The binder covered a largely hydrophobic patch of a DUF2384 domain-containing protein from Gammaproteobacteria, formed by helices, neighbouring loops and the end of the chain. Every structure and binding outcome here was computed, with no laboratory measurement behind it.

Target sequence: MEDNLRHMDRSPPRFHTAEAAAAYLPTTPYSQMADLLDADIANEADIVRLTETGVGARAYKRAAKVLGFPHSLIAPETTVRRRLKENARFSEAESERLIRLARVYAEAVALFGDEAAALQWLNTPQAFIPGDAPVSPLRLSAKDSGARLVESLMRRTAHGMF

Starting binder, 83 residues: QRRRLRRFIRQFRRAFRYYQFAAARAEEDSGEEAEEELAEALFILRLFLSKFRYYRRQENGEESDEDEEFVEEVEEILEAAAE

The binder's second helix laid Phe43, Ile44, Leu47 and Phe48 across the patch. Its first helix set Arg14, Ala15 and Tyr18 around the target's terminal Phe162. This design was the first lead, and each round edited the current lead and was compared with it.

## Round 1

Arg17Val/Phe43Tyr underperformed heavily in silico, yielding no reliable complex. Arg17 had made no lasting contact, whereas Phe43 had rested against target Trp121, Phe128 and Leu153. Burying a hydroxyl there may have been costly, though neither edit was tested alone.

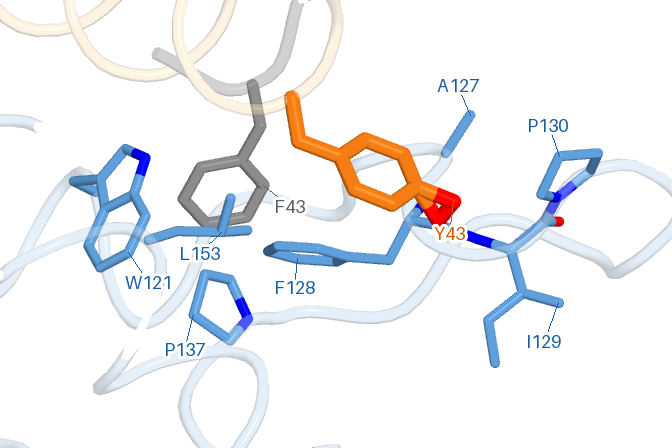
Phe43Tyr near target Trp121, Phe128 and Leu153, with the old side chain gray, the new one orange and target residues blue. Dashes in these pictures mark polar contacts in a single prediction; some don't hold up in repeat predictions, and the text doesn't count them.

## Round 2

With Arg17Val/Arg46Trp/Leu47Lys, predicted affinity decreased sharply, and no dependable pose emerged. Arg46 had hydrogen-bonded to target Gln126, and Leu47 had nestled among target Leu111, Phe112, Trp121 and Met154. A charge in that oily pocket was a plausible culprit.

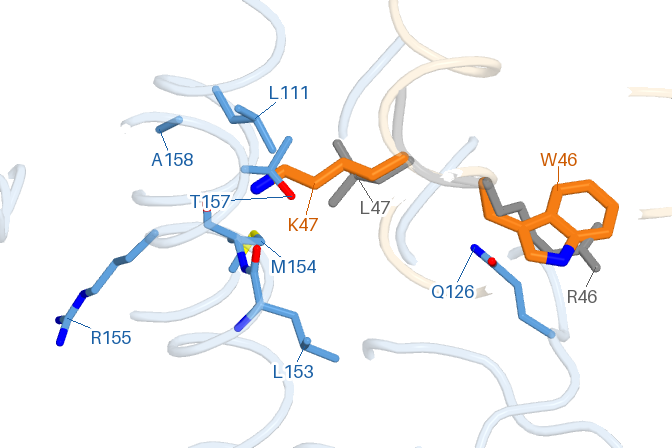
Leu47Lys and Arg46Trp, overlaid on the earlier pose, near target Leu111, Gln126 and Met154.

## Round 3

Ala15Thr/Phe43Leu/Phe48Met left computed binding essentially unchanged, so the lead stayed. In a shifted pose, Leu43 traded target Trp121 for Gln126, and Leu47 reached target Leu153. Binder positions 14, 15 and 48 loosened or lost their hold on Phe162, so gains and losses may have cancelled.

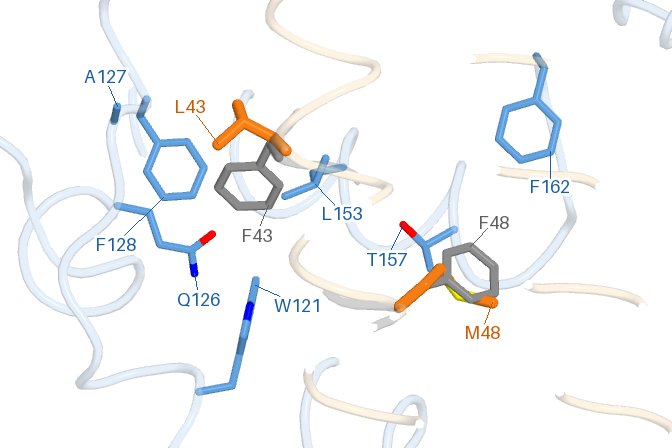
Phe43Leu and Phe48Met with target Gln126, Phe128, Leu153 and Thr157.

## Round 4

Glu35Asp performed about level with the lead in silico and was not kept. The shorter acid settled against target Pro130, which Glu35 had only grazed, but this peripheral contact apparently added little.

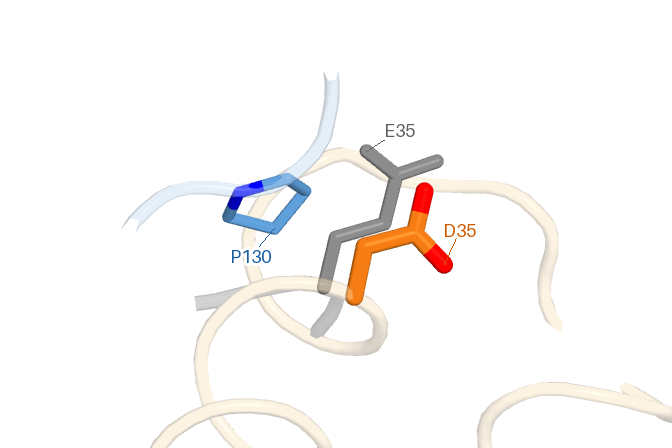
Glu35Asp beside target Pro130.

## Round 5

Ala15Glu was predicted to weaken binding severely, leaving no credible pose. Ala15, in the first helix, had sat against target Phe162. Glutamate probably crowded that residue, and its charge could have repelled the target's terminal carboxylate.

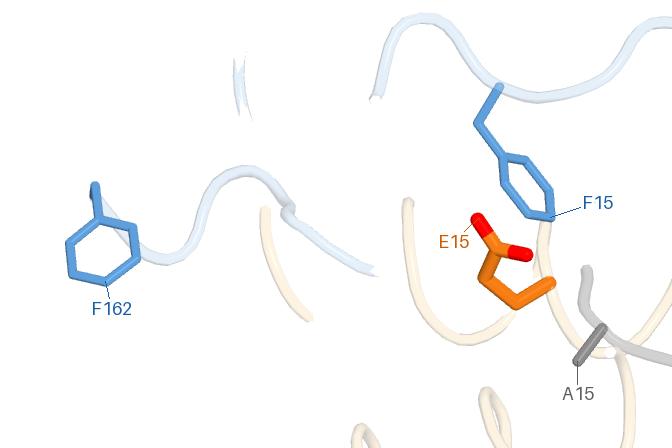
Ala15Glu near target Phe15 and Phe162.

## Round 6

Computed binding went down steeply with Gln20His/Ile44Leu/Phe48Ile, and the complex could not be modelled with confidence. Gln20 had lacked stable contacts, but Ile44 and Phe48 had both touched target Phe162, alongside Leu153 and Thr157 respectively. The replacements were still hydrophobic, hinting that shape mattered here.

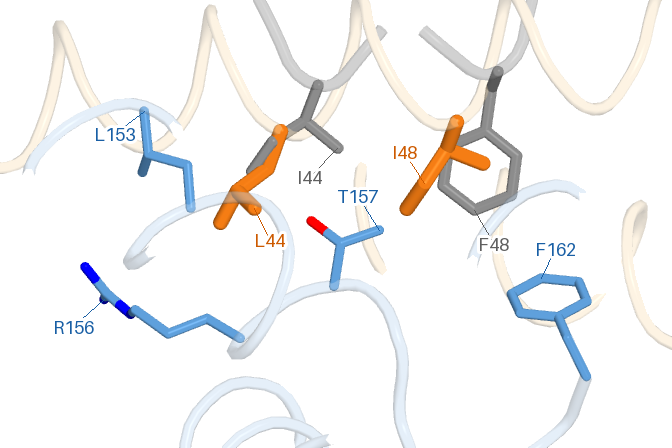
Ile44Leu and Phe48Ile near target Leu153, Thr157 and Phe162.

## Round 7

Gln11Asp/Leu38Ala outperformed the starting design in silico and became the current lead. Gln11 had brushed target Gly160 and Phe162, and Asp11 brushed only Phe162. Neither residue at position 38 held the target. The contacts did not explain the gain.

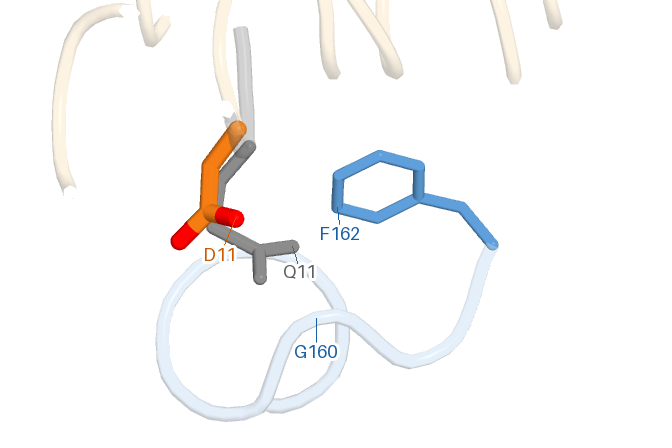
Gln11Asp near target Gly160 and Phe162.

## Round 8

Arg17Met/Ile44Val greatly decreased predicted affinity and gave no trustworthy pose. Ile44 had lain against target Leu153, Arg156 and Phe162, and valine, one carbon smaller, may have left a gap. Losing Arg17 could also have mattered despite its lack of steady contacts, since every variant replacing it had fared badly.

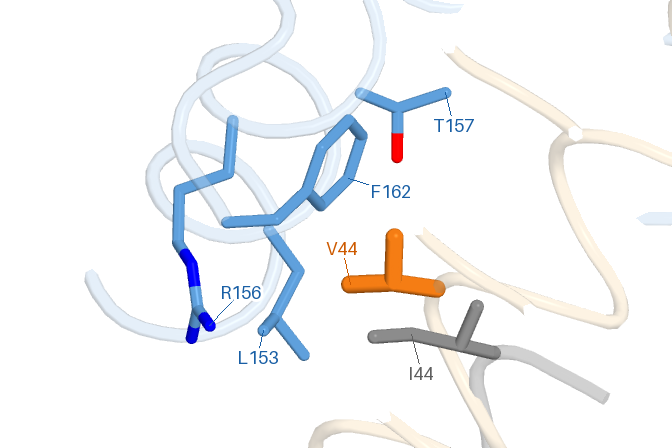
Ile44Val among target Leu153, Arg156 and Phe162.

## Round 9

Phe43Ile was predicted to strengthen binding substantially and was carried forward. Isoleucine kept target Phe128 and Leu153 while exchanging Trp121 for Gln126, and the shifted pose brought Glu35 onto target Pro130. A compact, branched side chain perhaps let the helix seat better. Leucine had touched the same residues in round 3, so contact partners alone did not account for the gain.

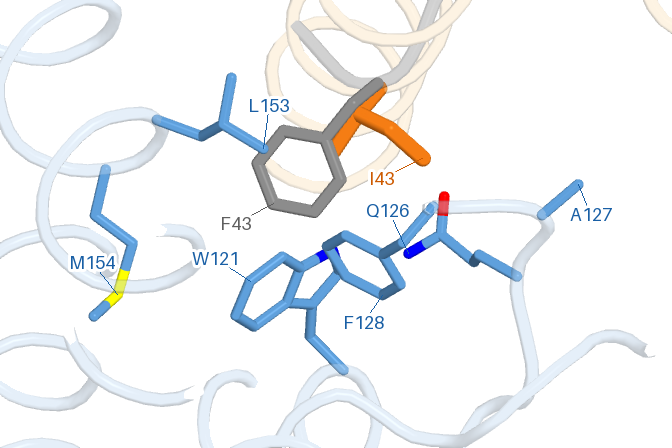
Phe43Ile with target Trp121, Gln126, Phe128 and Leu153.

## Round 10

With Phe12Val/Phe48Ser, computed binding went down. Position 12 had no regular target contact before or after. Phe48 had covered target Thr157 and Phe162, whereas little Ser48 merely skimmed Thr157, making lost hydrophobic contact the likelier cause.

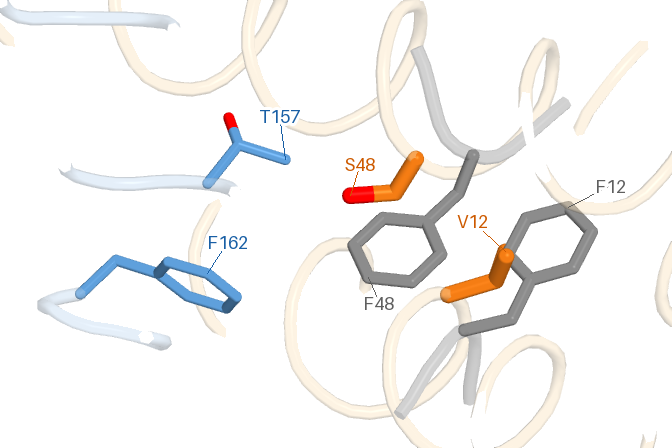
Phe48Ser and Phe12Val, shown with target Thr157 and Phe162.

## Round 11

Leu47Glu/Ser50Gln underperformed by a wide margin in silico, with no convincing pose. In the lead, Leu47 had touched target Phe112, Trp121 and Thr157, and Ser50 had touched Phe112. Together with round 2, this suggested that the pocket disfavoured either charge, although both tests included other edits.

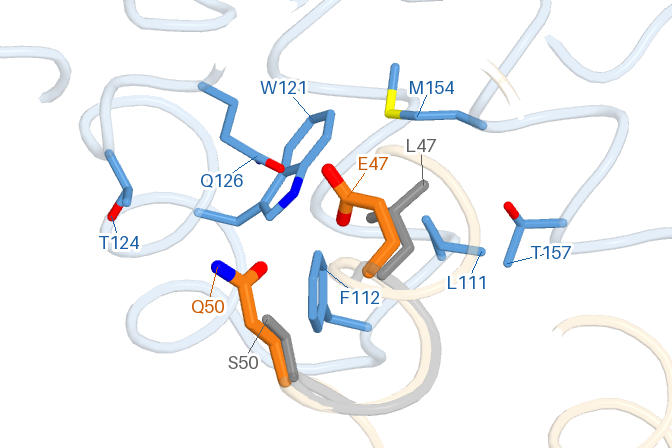
Leu47Glu and Ser50Gln, overlaid on the earlier pose, near target Phe112, Trp121 and Thr157.

## Round 12

Predicted affinity decreased markedly with Arg14Ser/Ile43Leu/Phe48Met. Ser14 still touched target Phe162 but lacked arginine's hydrogen bonds to the Gly160 and Phe162 backbone. Leu43 lost target Gln126, while Met48 retained phenylalanine's partners. The pose shifted, taking Glu35 and Ala39 off target Pro130, so both sides of the interface may have suffered.

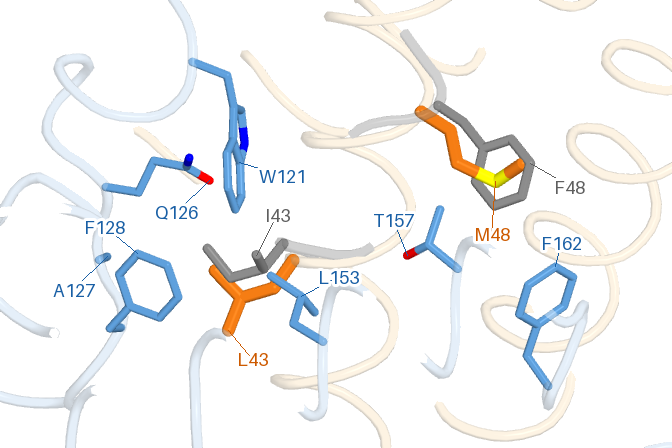
Ile43Leu and Phe48Met with target Gln126, Phe128, Thr157 and Phe162.

## Round 13

Ile43Thr sent computed binding far down. Threonine still met target Phe128 and Leu153 in a shifted pose, but lost Gln126. It branches like isoleucine yet is smaller and polar, suggesting that this site needed nonpolar bulk as well as branching.

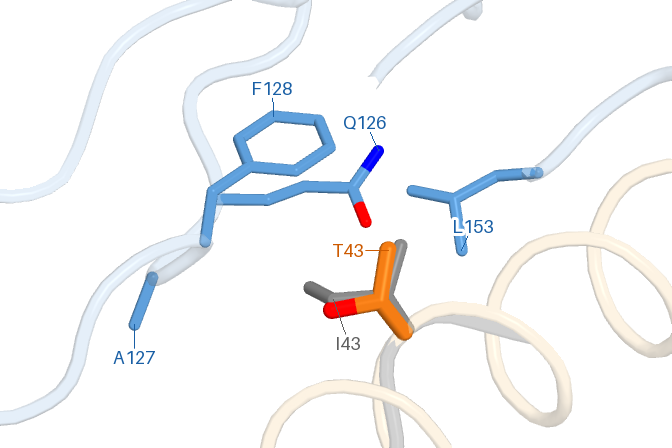
Ile43Thr near target Gln126, Phe128 and Leu153, with the old binder overlaid on the new pose.

## Round 14

Ile43Leu/Leu47Met/Tyr54Thr was predicted to weaken binding considerably. Leu43 kept isoleucine's partners, and Met47 gave up target Phe112 while reaching Leu111, Leu153 and Met154. Thr54 lost tyrosine's hydrogen bond and close contact with target Asp114. As the pose moved, Tyr18 also lost its hydrogen bond to target Arg156. These losses may have outweighed the new packing.

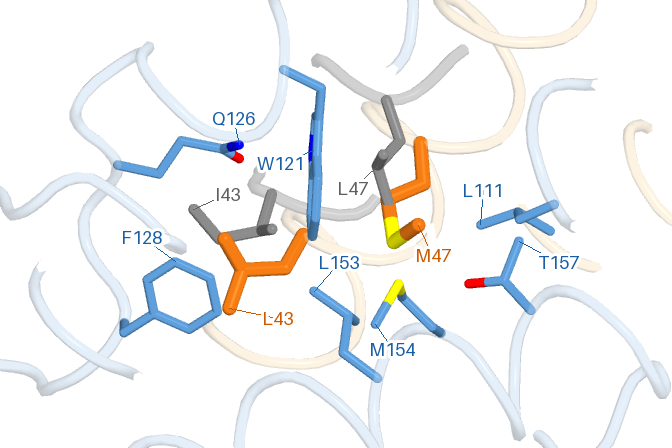
Leu47Met and Ile43Leu with target Leu111, Trp121, Phe128, Leu153 and Met154.

## Round 15

Glu40Gln/Leu47Met/Lys51Arg increased predicted affinity and became the current lead. Gln40 replaced a salt bridge to target Arg156 with a hydrogen bond. Met47 kept leucine's partners and added target Leu153 and Met154. Arg51 preserved the hydrogen bond to target Leu111's backbone and now also leaned on that residue.

The pose shifted, Ser50 left target Phe112, and Tyr54 moved its hydrogen bond from target Asp114 to the Gly113 backbone. Flexible methionine may have filled the pocket better, but it had also featured in round 14, and no single edit could be credited.

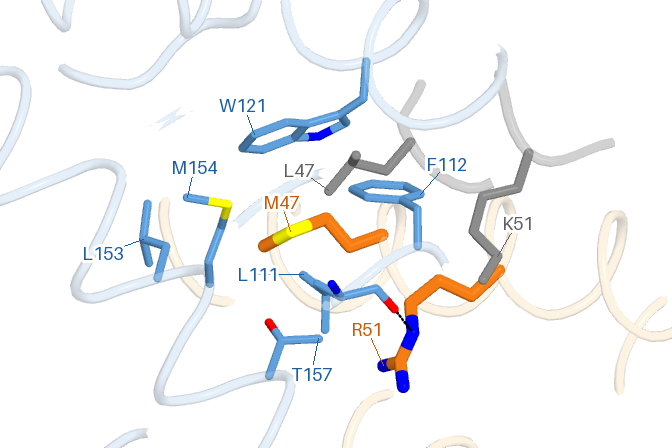
Leu47Met and Lys51Arg with target Leu111, Phe112, Trp121, Leu153 and Met154.

## Round 16

Arg14Val/Glu35Phe/Arg51Thr badly underperformed the lead in silico, and no pose was reliable. Glu35 had rested on target Pro130, while the two arginines had hydrogen-bonded to the target backbone at Gly160, Phe162 and Leu111. The short replacements probably could not reach those anchoring points.

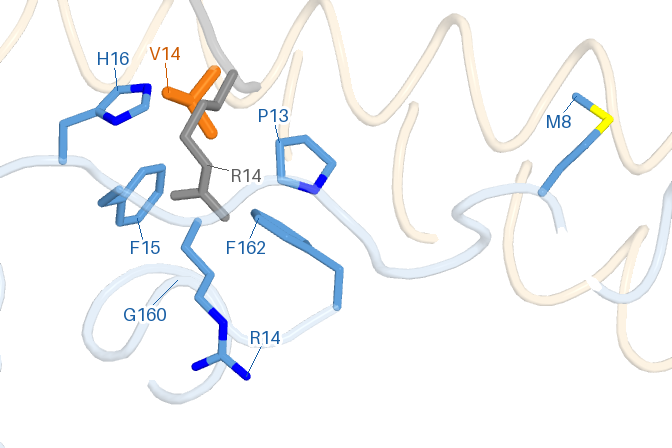
Arg14Val near target Gly160 and Phe162.

## Round 17

Computed binding went down drastically with Met47Trp. The binder adopted a different pose, with Trp47 hydrogen-bonded to the backbone of target Phe15 and lying against target Phe15, Thr17, Ala18 and Ala21. The rigid indole was probably too large for the pocket methionine had filled.

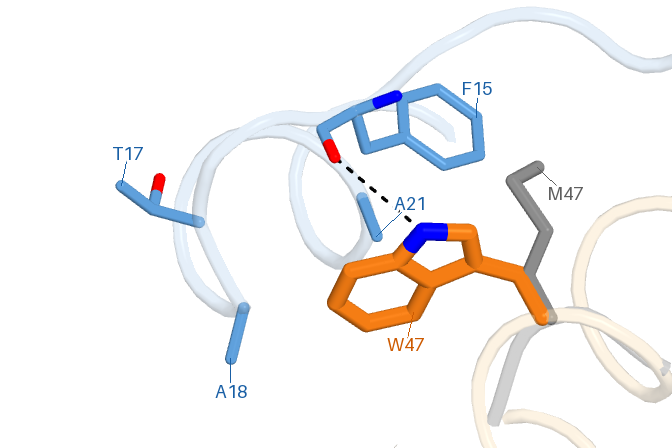
Met47Trp with target Phe15, Thr17, Ala18 and Ala21, the old binder overlaid on the new pose.

## Round 18

Tyr18Asn/Ile44Glu/Arg51Leu was predicted to weaken binding greatly, leaving no believable complex. Tyr18 had hydrogen-bonded to target Arg156 and touched Phe162, and Arg51 had bonded to target Leu111's backbone, which a leucine side chain cannot do. Glu44 also put charge where isoleucine had met Leu153 and Phe162. Any of these could have contributed.

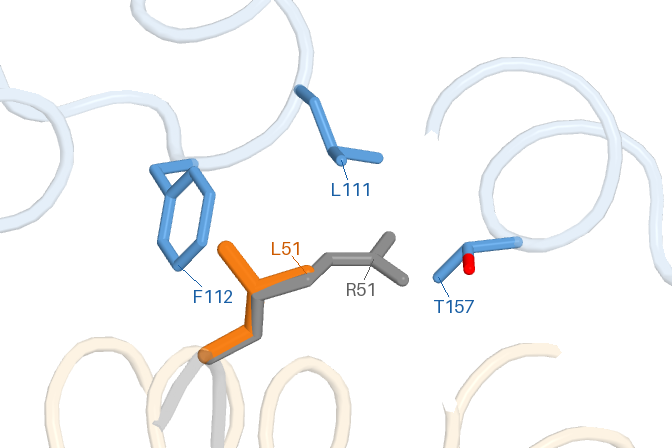
Arg51Leu, overlaid on the earlier pose, near target Leu111, Phe112 and Thr157.

## The final design

The best design came from round 15 and carried Gln11Asp/Leu38Ala/Glu40Gln/Phe43Ile/Leu47Met/Lys51Arg. It far outperformed the start in silico, with a confidently modelled interface.

Final sequence: QRRRLRRFIRDFRRAFRYYQFAAARAEEDSGEEAEEEAAQALIILRMFLSRFRYYRRQENGEESDEDEEFVEEVEEILEAAAE

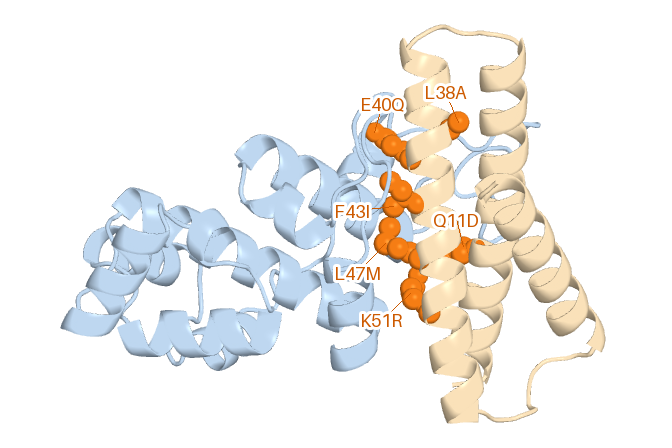
The final complex, with the target pale blue, the binder pale orange and side chains changed from the start as orange spheres.

The predictions favoured a closely fitted hydrophobic core on the binder's second helix. The clearest preference was isoleucine at 43, against target Phe128 and Leu153. Methionine or leucine at 47 suited the pocket by target Phe112 and Trp121, while Ile44 and a large nonpolar residue at 48 covered target Leu153, Thr157 and Phe162.

Around that core, the favoured designs kept a small residue at 15 and long hydrogen-bonding side chains: Arg14 for the target's terminal backbone, Tyr18 and glutamine or glutamate at 40 for target Arg156, arginine or lysine at 51 for target Leu111, and Tyr54 for the Gly113–Asp114 loop.

Single edits argued against glutamate at 15, threonine at 43 and tryptophan at 47. Combined edits, less conclusively, warned against charging the core, shrinking positions 44 or 48, and removing the polar anchors.